Researcher: The surface this nanobody covers is a largely helical face of a DUF4911 domain-containing protein from a Deltaproteobacteria bacterium.

The target sequence is MNSVVLRLARKDIAYVKFILEGYDGLGVMRTLDPYTARVVIEYPKAQYDVLASLIDALKKERVVKEVLSWQA

The starting binder is QVQLVESGGGLVQAGGSLRLSCAASGFTVSSNNMAWYRQAPGKEREWVAAIKRNSDATRYADSVKGRFTISRDNAKNTVYLQMNSLKPEDTAVYYCNVLRLTTSGVVERYWGQGTQVTVSA

Co-folded model of the target and the binder:
Amino acid sequence: MNSVVLRLARKDIAYVKFILEGYDGLGVMRTLDPYTARVVIEYPKAQYDVLASLIDALKKERVVKEVLSWQA
Amino acid sequence: QVQLVESGGGLVQAGGSLRLSCAASGFTVSSNNMAWYRQAPGKEREWVAAIKRNSDATRYADSVKGRFTISRDNAKNTVYLQMNSLKPEDTAVYYCNVLRLTTSGVVERYWGQGTQVTVSA
């Protein structure tokens, strides 16, 4: 299981979780630090391209502020 | 071809109500995450409300909780935003949005043209 760590806009943590839950099997999000809005998404390796496309779309809207790391 | 057309905006006094409509074509609203955003002059566009694909689950920004309700009518392929207890701070252009995930793994985001809501004191 792979993971990606993100920094979000704090006001959008619940929204990003809501979006992610709308796509079965894409990934599971946990909040690492609600104060700094750091979250981790655990995802199957096969879902990398789809999840990366979603994250890119959310970066364009300033919902995702920063991709901190991708971890195998 | 995906289209979203918002309507129902206007001028309303503080404390009043409006219902916005978002008529969708080229996709089924019930099978997609749908959202409302708004943008006041000089500010970033902000998320307001969302309704989950294949479900009636909804979520709201803290600033509108208890006052706004998102819903959809699957037969009309339309999403609504019921706005009650309106405040001057709600003045903005309101946009409907769909974020679609295609079977090829491409994420596509489509916006409507927007509808102006003006709330006078």

Modeller: That face mixes aromatic and aliphatic side chains with charged ones. Every structure and outcome here is a computed estimate, with nothing measured. Numbering runs sequentially along each chain, without an antibody scheme, and substitutions are always in the binder.

Researcher: Val106 in CDR3 only grazes target Ser53. Is V106I beneficial, detrimental or neutral?

Modeller: Neutral, by prediction, so the parent sequence stays. Isoleucine also just grazes that serine, and its extra carbon apparently finds nothing to cover.

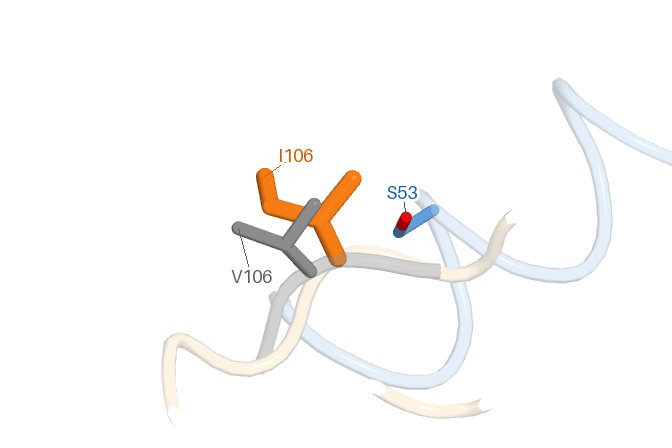
V106I beside target Ser53, with the old side chain gray, the new one orange and target residues blue. Each close-up shows one of several predicted models, with close polar atoms joined by dashes; a bond that most other predictions lack is treated as absent in the text.

Researcher: Lys52 in CDR2 lies against target Phe18, Glu21 and Gly22. With K52T, would the binder hold more firmly?

Modeller: No, less firmly in the prediction, and it is dropped. No reliable pose emerges, so I can only suggest that threonine is too short to span those residues.

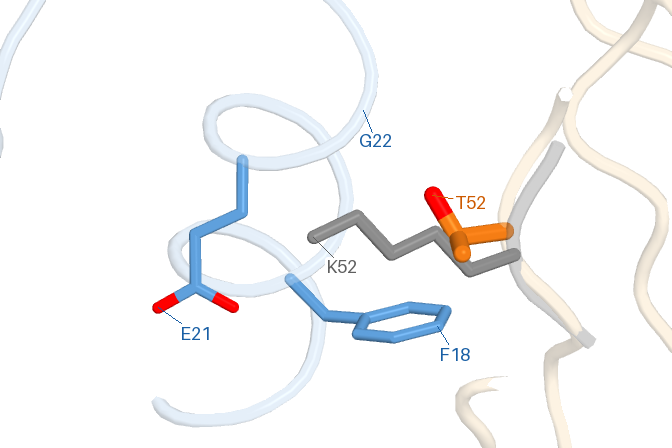
K52T with target Phe18, Glu21 and Gly22.

Researcher: Ile51 in CDR2 hardly meets target Phe18. How does I51F rate for affinity?

Modeller: Strongly positive, by prediction, and this becomes the parent sequence. Phe51 hardly meets the target either. Elsewhere, binder Asn33 gains contact with target Ile19 and a hydrogen bond to Tyr23, and binder Trp47 bonds to target Asp12, while CDR3 loses some packing. The effect seems indirect, perhaps a reseating of the loops.

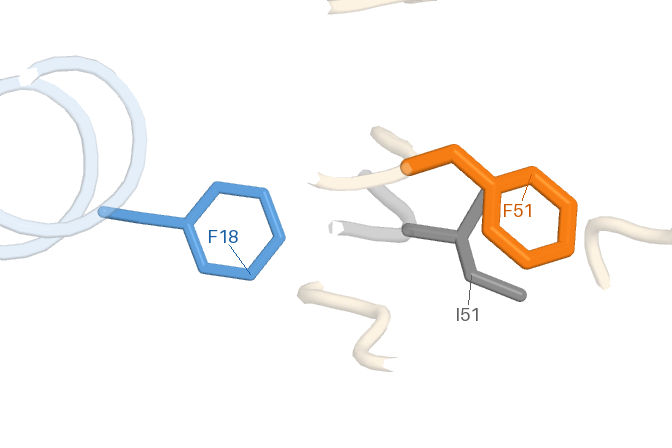
I51F near target Phe18.

Researcher: Val107 in CDR3 touches target Tyr23, Ser53 and Leu54, its backbone hydrogen-bonding to that serine. Would V107F compromise the hold?

Modeller: Yes, the predicted hold weakens, so valine stays. The ring adds target Leu26 and Val50, but the new contacts of binder Asn33 and Trp47 disappear. In this setting, the bulk may displace other parts of the interface.

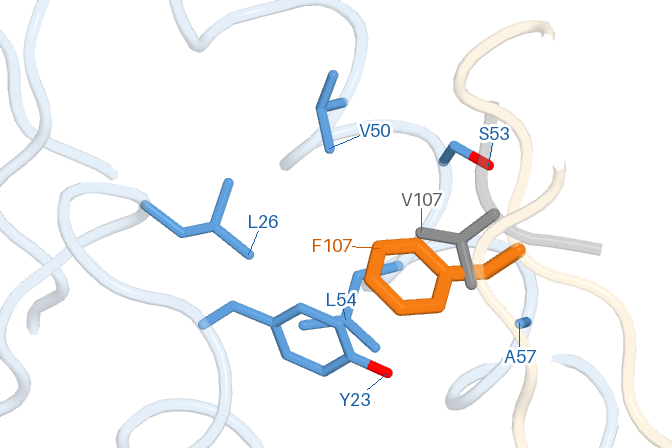
V107F among target Tyr23, Leu26, Val50, Ser53 and Leu54.

Researcher: Asn33 in CDR1 rests on target Ile19, hydrogen-bonding to its backbone and to Tyr23. After N33I, does binding go down?

Modeller: Yes, predicted binding falls sharply, and the mutant is discarded. Isoleucine touches both residues but cannot make those bonds, and binder Leu99 loses its backbone bond to target Tyr23. Packing apparently fails to repay those losses here.

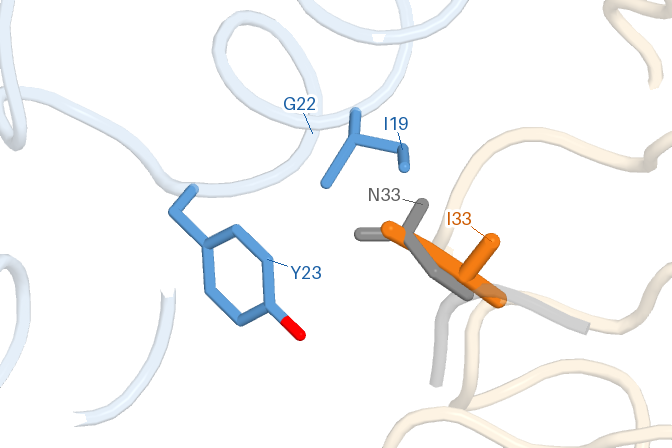
N33I with target Ile19, Gly22 and Tyr23.

Researcher: Ala35 in CDR1 brushes target Tyr15, and Arg59 in CDR2 covers target Ala14 and Phe18. Arg109 in CDR3 touches target Ala57 and Lys60 and forms a salt bridge with Glu61. Do A35V, R59G and R109K together improve sticking?

Modeller: No, predicted binding is much worse, and none is kept. Val35 packs against target Tyr15 and Lys109 retains only Glu61, while Gly59 surrenders nearly all the arginine's contact. Uncovering target Phe18 could be costly, but the three effects cannot be separated.

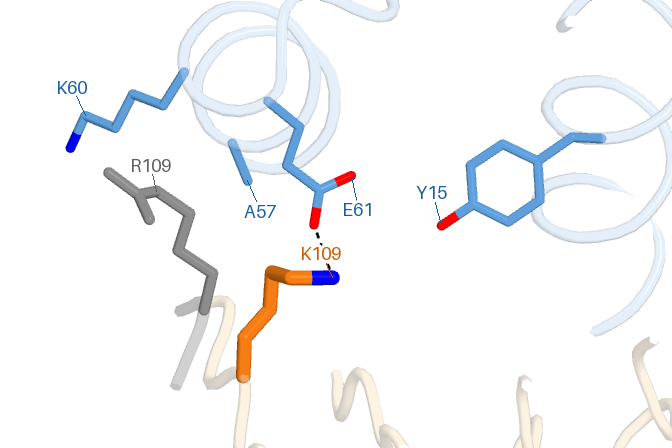
R109K, one of the three substitutions, with target Tyr15, Ala57, Lys60 and Glu61.

Researcher: In the current parent sequence, Lys52 adds a salt bridge with target Glu21 to its packing. Which label fits K52N?

Modeller: Highly detrimental, as modelled, so lysine stays. Asparagine bonds to the backbone of target Phe18 but loses Glu21 and Gly22, and binder Asn33 loses its hydrogen bonds. Like threonine, it may be too short.

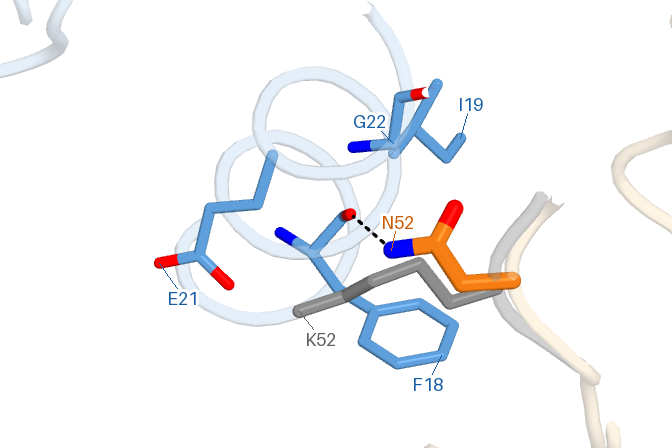
K52N with target Phe18, Ile19, Glu21 and Gly22.

Researcher: Had K52Q replaced that same lysine, would the hold be firmer?

Modeller: No, the computed hold is about as firm, and the parent sequence stands. Glutamine makes the same backbone bond as asparagine while still reaching target Glu21 and Gly22. With the salt bridge gone, this suggests that length matters more than charge.

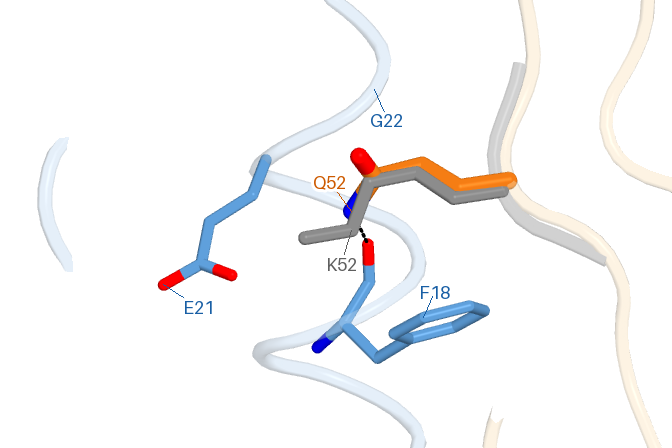
K52Q with target Phe18, Glu21 and Gly22.

Researcher: Asn33 still bonds to target Ile19 and Tyr23, Lys52 pairs with target Glu21, and Val107 rests on target Tyr23, Ser53 and Leu54. How do N33I, K52Q and V107F rate together?

Modeller: Positive for predicted affinity, and all three enter the parent sequence, although singly two hurt and one was neutral. Ile33 and Phe107 both pack on target Tyr23, and Gln52 bonds to the backbone of target Phe18. Binder Arg59 now pairs with target Glu21, and binder Leu99 regains target Leu54. Perhaps Phe107 costs less once the interface no longer relies on Asn33's hydrogen bonds, but no substitution earns the credit alone.

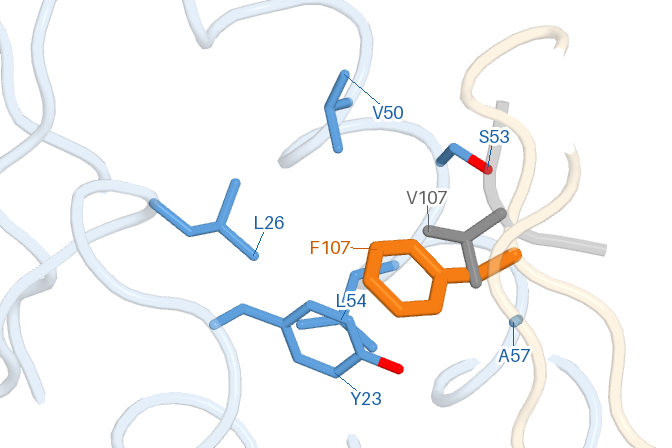
V107F, one of the three substitutions, with target Tyr23, Leu26, Val50, Ser53 and Leu54.

Researcher: Besides that salt bridge, Arg59 covers target Ala14 and Phe18. Would R59Y compromise the hold?

Modeller: Yes, the modelled hold loosens, so arginine stays. Tyrosine preserves the packing but cannot form the salt bridge, which probably matters with no lysine left at binder position 52.

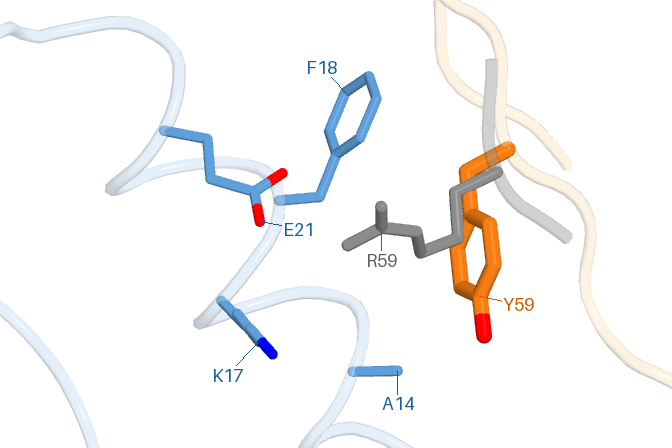
R59Y with target Ala14, Lys17, Phe18 and Glu21.

Researcher: Arg53 in CDR2 touches target Tyr23 and bonds to the backbone of Gly22. Leu99 in CDR3 contacts target Ile19 and Leu54, and Phe107 fills the patch around target Leu26. After R53K, L99Y and F107L, does binding go down?

Modeller: Yes, steeply in the prediction, and all are discarded. Lys53 keeps the arginine's contacts, but Tyr99 trades target Ile19 for Ala57, and Leu107 no longer reaches target Leu26. Binder Arg59 also loses its salt bridge. Poorer hydrophobic fit is plausible, though the blame cannot be assigned.

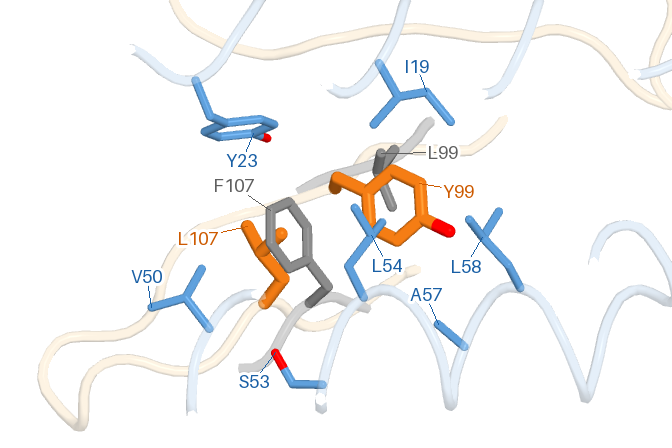
F107L and L99Y with target Ile19, Tyr23, Val50, Leu54, Ala57 and Leu58.

Researcher: Gly105 in CDR3 skims target Val50 and Ser53. Does G105S make the binder stick better?

Modeller: No, predicted binding stays roughly level, and glycine remains. Serine skims the same residues, suggesting a peripheral position with room for a small side chain.

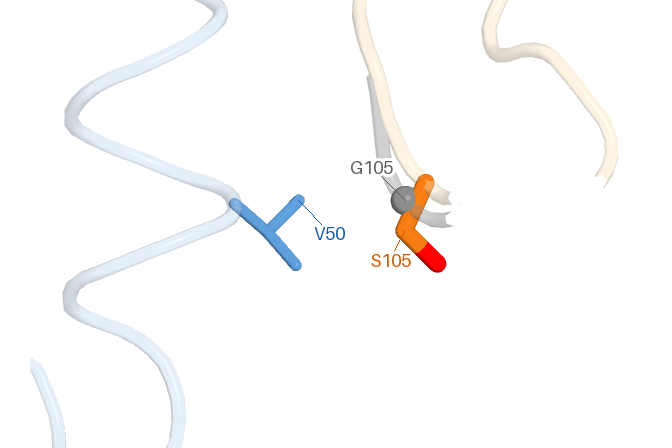
G105S near target Val50.

Researcher: Ile33 sits against target Ile19 and Tyr23. Which label would you give I33W?

Modeller: Severely detrimental, by prediction, so isoleucine stays. Tryptophan leaves target Tyr23 for Tyr15 and Phe18, while binder Ala35 and Ala50 lose target Tyr15. The large ring probably crowds out its neighbours.

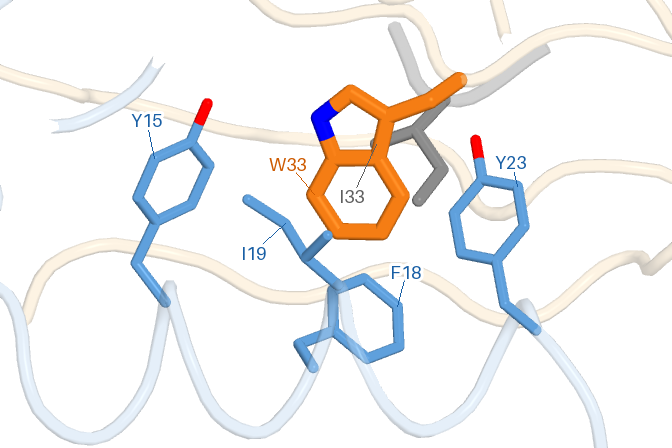
I33W with target Tyr15, Phe18, Ile19 and Tyr23.

Researcher: Arg109 now touches target Leu58 and Glu61, without a salt bridge. Would R109I give a firmer hold?

Modeller: Yes, firmer as computed, and this becomes the parent sequence. Isoleucine packs against target Ala57 and Glu61. A compact hydrophobic group plausibly suits this helix surface better than a flexible arginine whose charge has no partner.

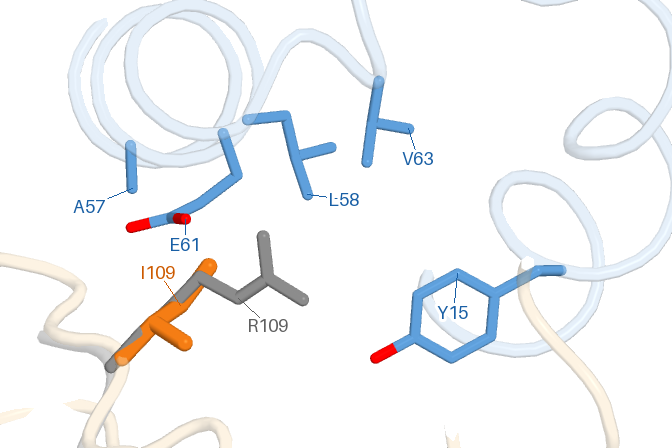
R109I with target Tyr15, Ala57, Leu58, Glu61 and Val63.

Researcher: Phe51 barely meets target Phe18, Leu99 bridges target Ile19 and Leu54, and Gly105 skims target Val50 and Ser53. How do F51M, L99Y and G105A rate?

Modeller: Strongly negative for predicted affinity, and none is kept. Met51 and Ala105 remain marginal, while Tyr99 exchanges target Ile19 for Leu58. Both mutants containing Tyr99 lose that contact and fare badly, which casts suspicion on it, but removing Phe51 could also contribute.

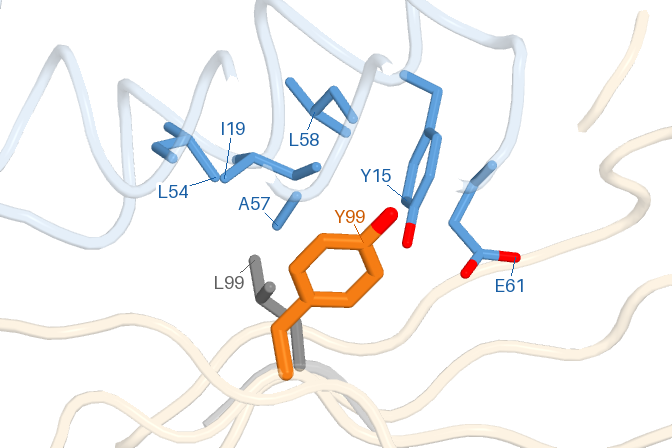
L99Y, one of the three substitutions, with target Ile19, Leu54, Ala57 and Leu58.

Researcher: Arg53 lies on target Gly22 and Tyr23, bonding to the glycine's backbone. Would R53V compromise the hold?

Modeller: Unlikely, since the predicted hold is about the same, and the parent sequence stays. Valine keeps both packing contacts without the hydrogen bond, so that bond seems dispensable.

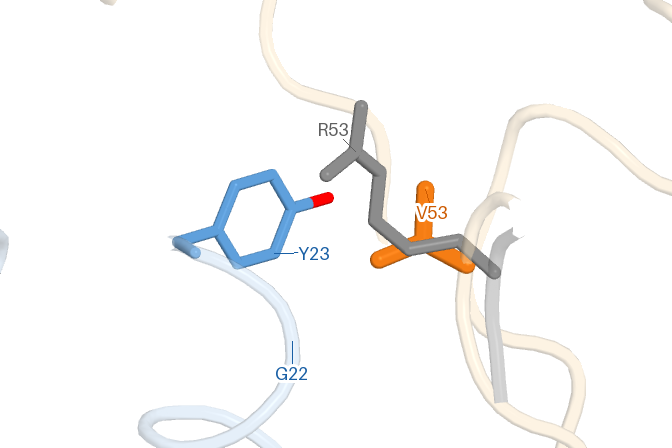
R53V with target Gly22 and Tyr23.

Researcher: Which design comes out best overall?

Modeller: The one carrying N33I, I51F, K52Q, V107F and R109I, which has a confidently modelled interface and is predicted to bind far better than the start.

Its sequence is QVQLVESGGGLVQAGGSLRLSCAASGFTVSSNIMAWYRQAPGKEREWVAAFQRNSDATRYADSVKGRFTISRDNAKNTVYLQMNSLKPEDTAVYYCNVLRLTTSGVFEIYWGQGTQVTVSA

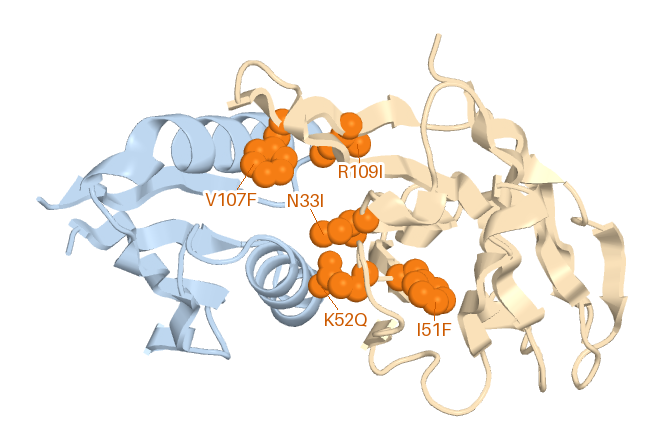
The final complex, with the target pale blue, the binder pale orange and the substituted side chains as orange spheres.

Researcher: What does this target want from a binder?

Modeller: The predictions favor close hydrophobic cover of target Tyr15, Phe18, Ile19, Tyr23 and Leu54, with charged pairs around it. On the binder, that means Tyr37 and Trp47 over the first tyrosine, Leu99 between the two aliphatic residues, and Ile33 and Phe107 against the second tyrosine. Those last two pay off only in the combination with Gln52.

They also favor phenylalanine at binder position 51, despite its scant contact, a long polar side chain at 52, arginine at 59 facing target Glu21, and a compact hydrophobic residue at 109. Binder positions 53, 105 and 106 tolerate the substitutions tried singly. The predictions disfavor short side chains at 52, tryptophan at 33, losing the charge at 59 and, less certainly, tyrosine at 99.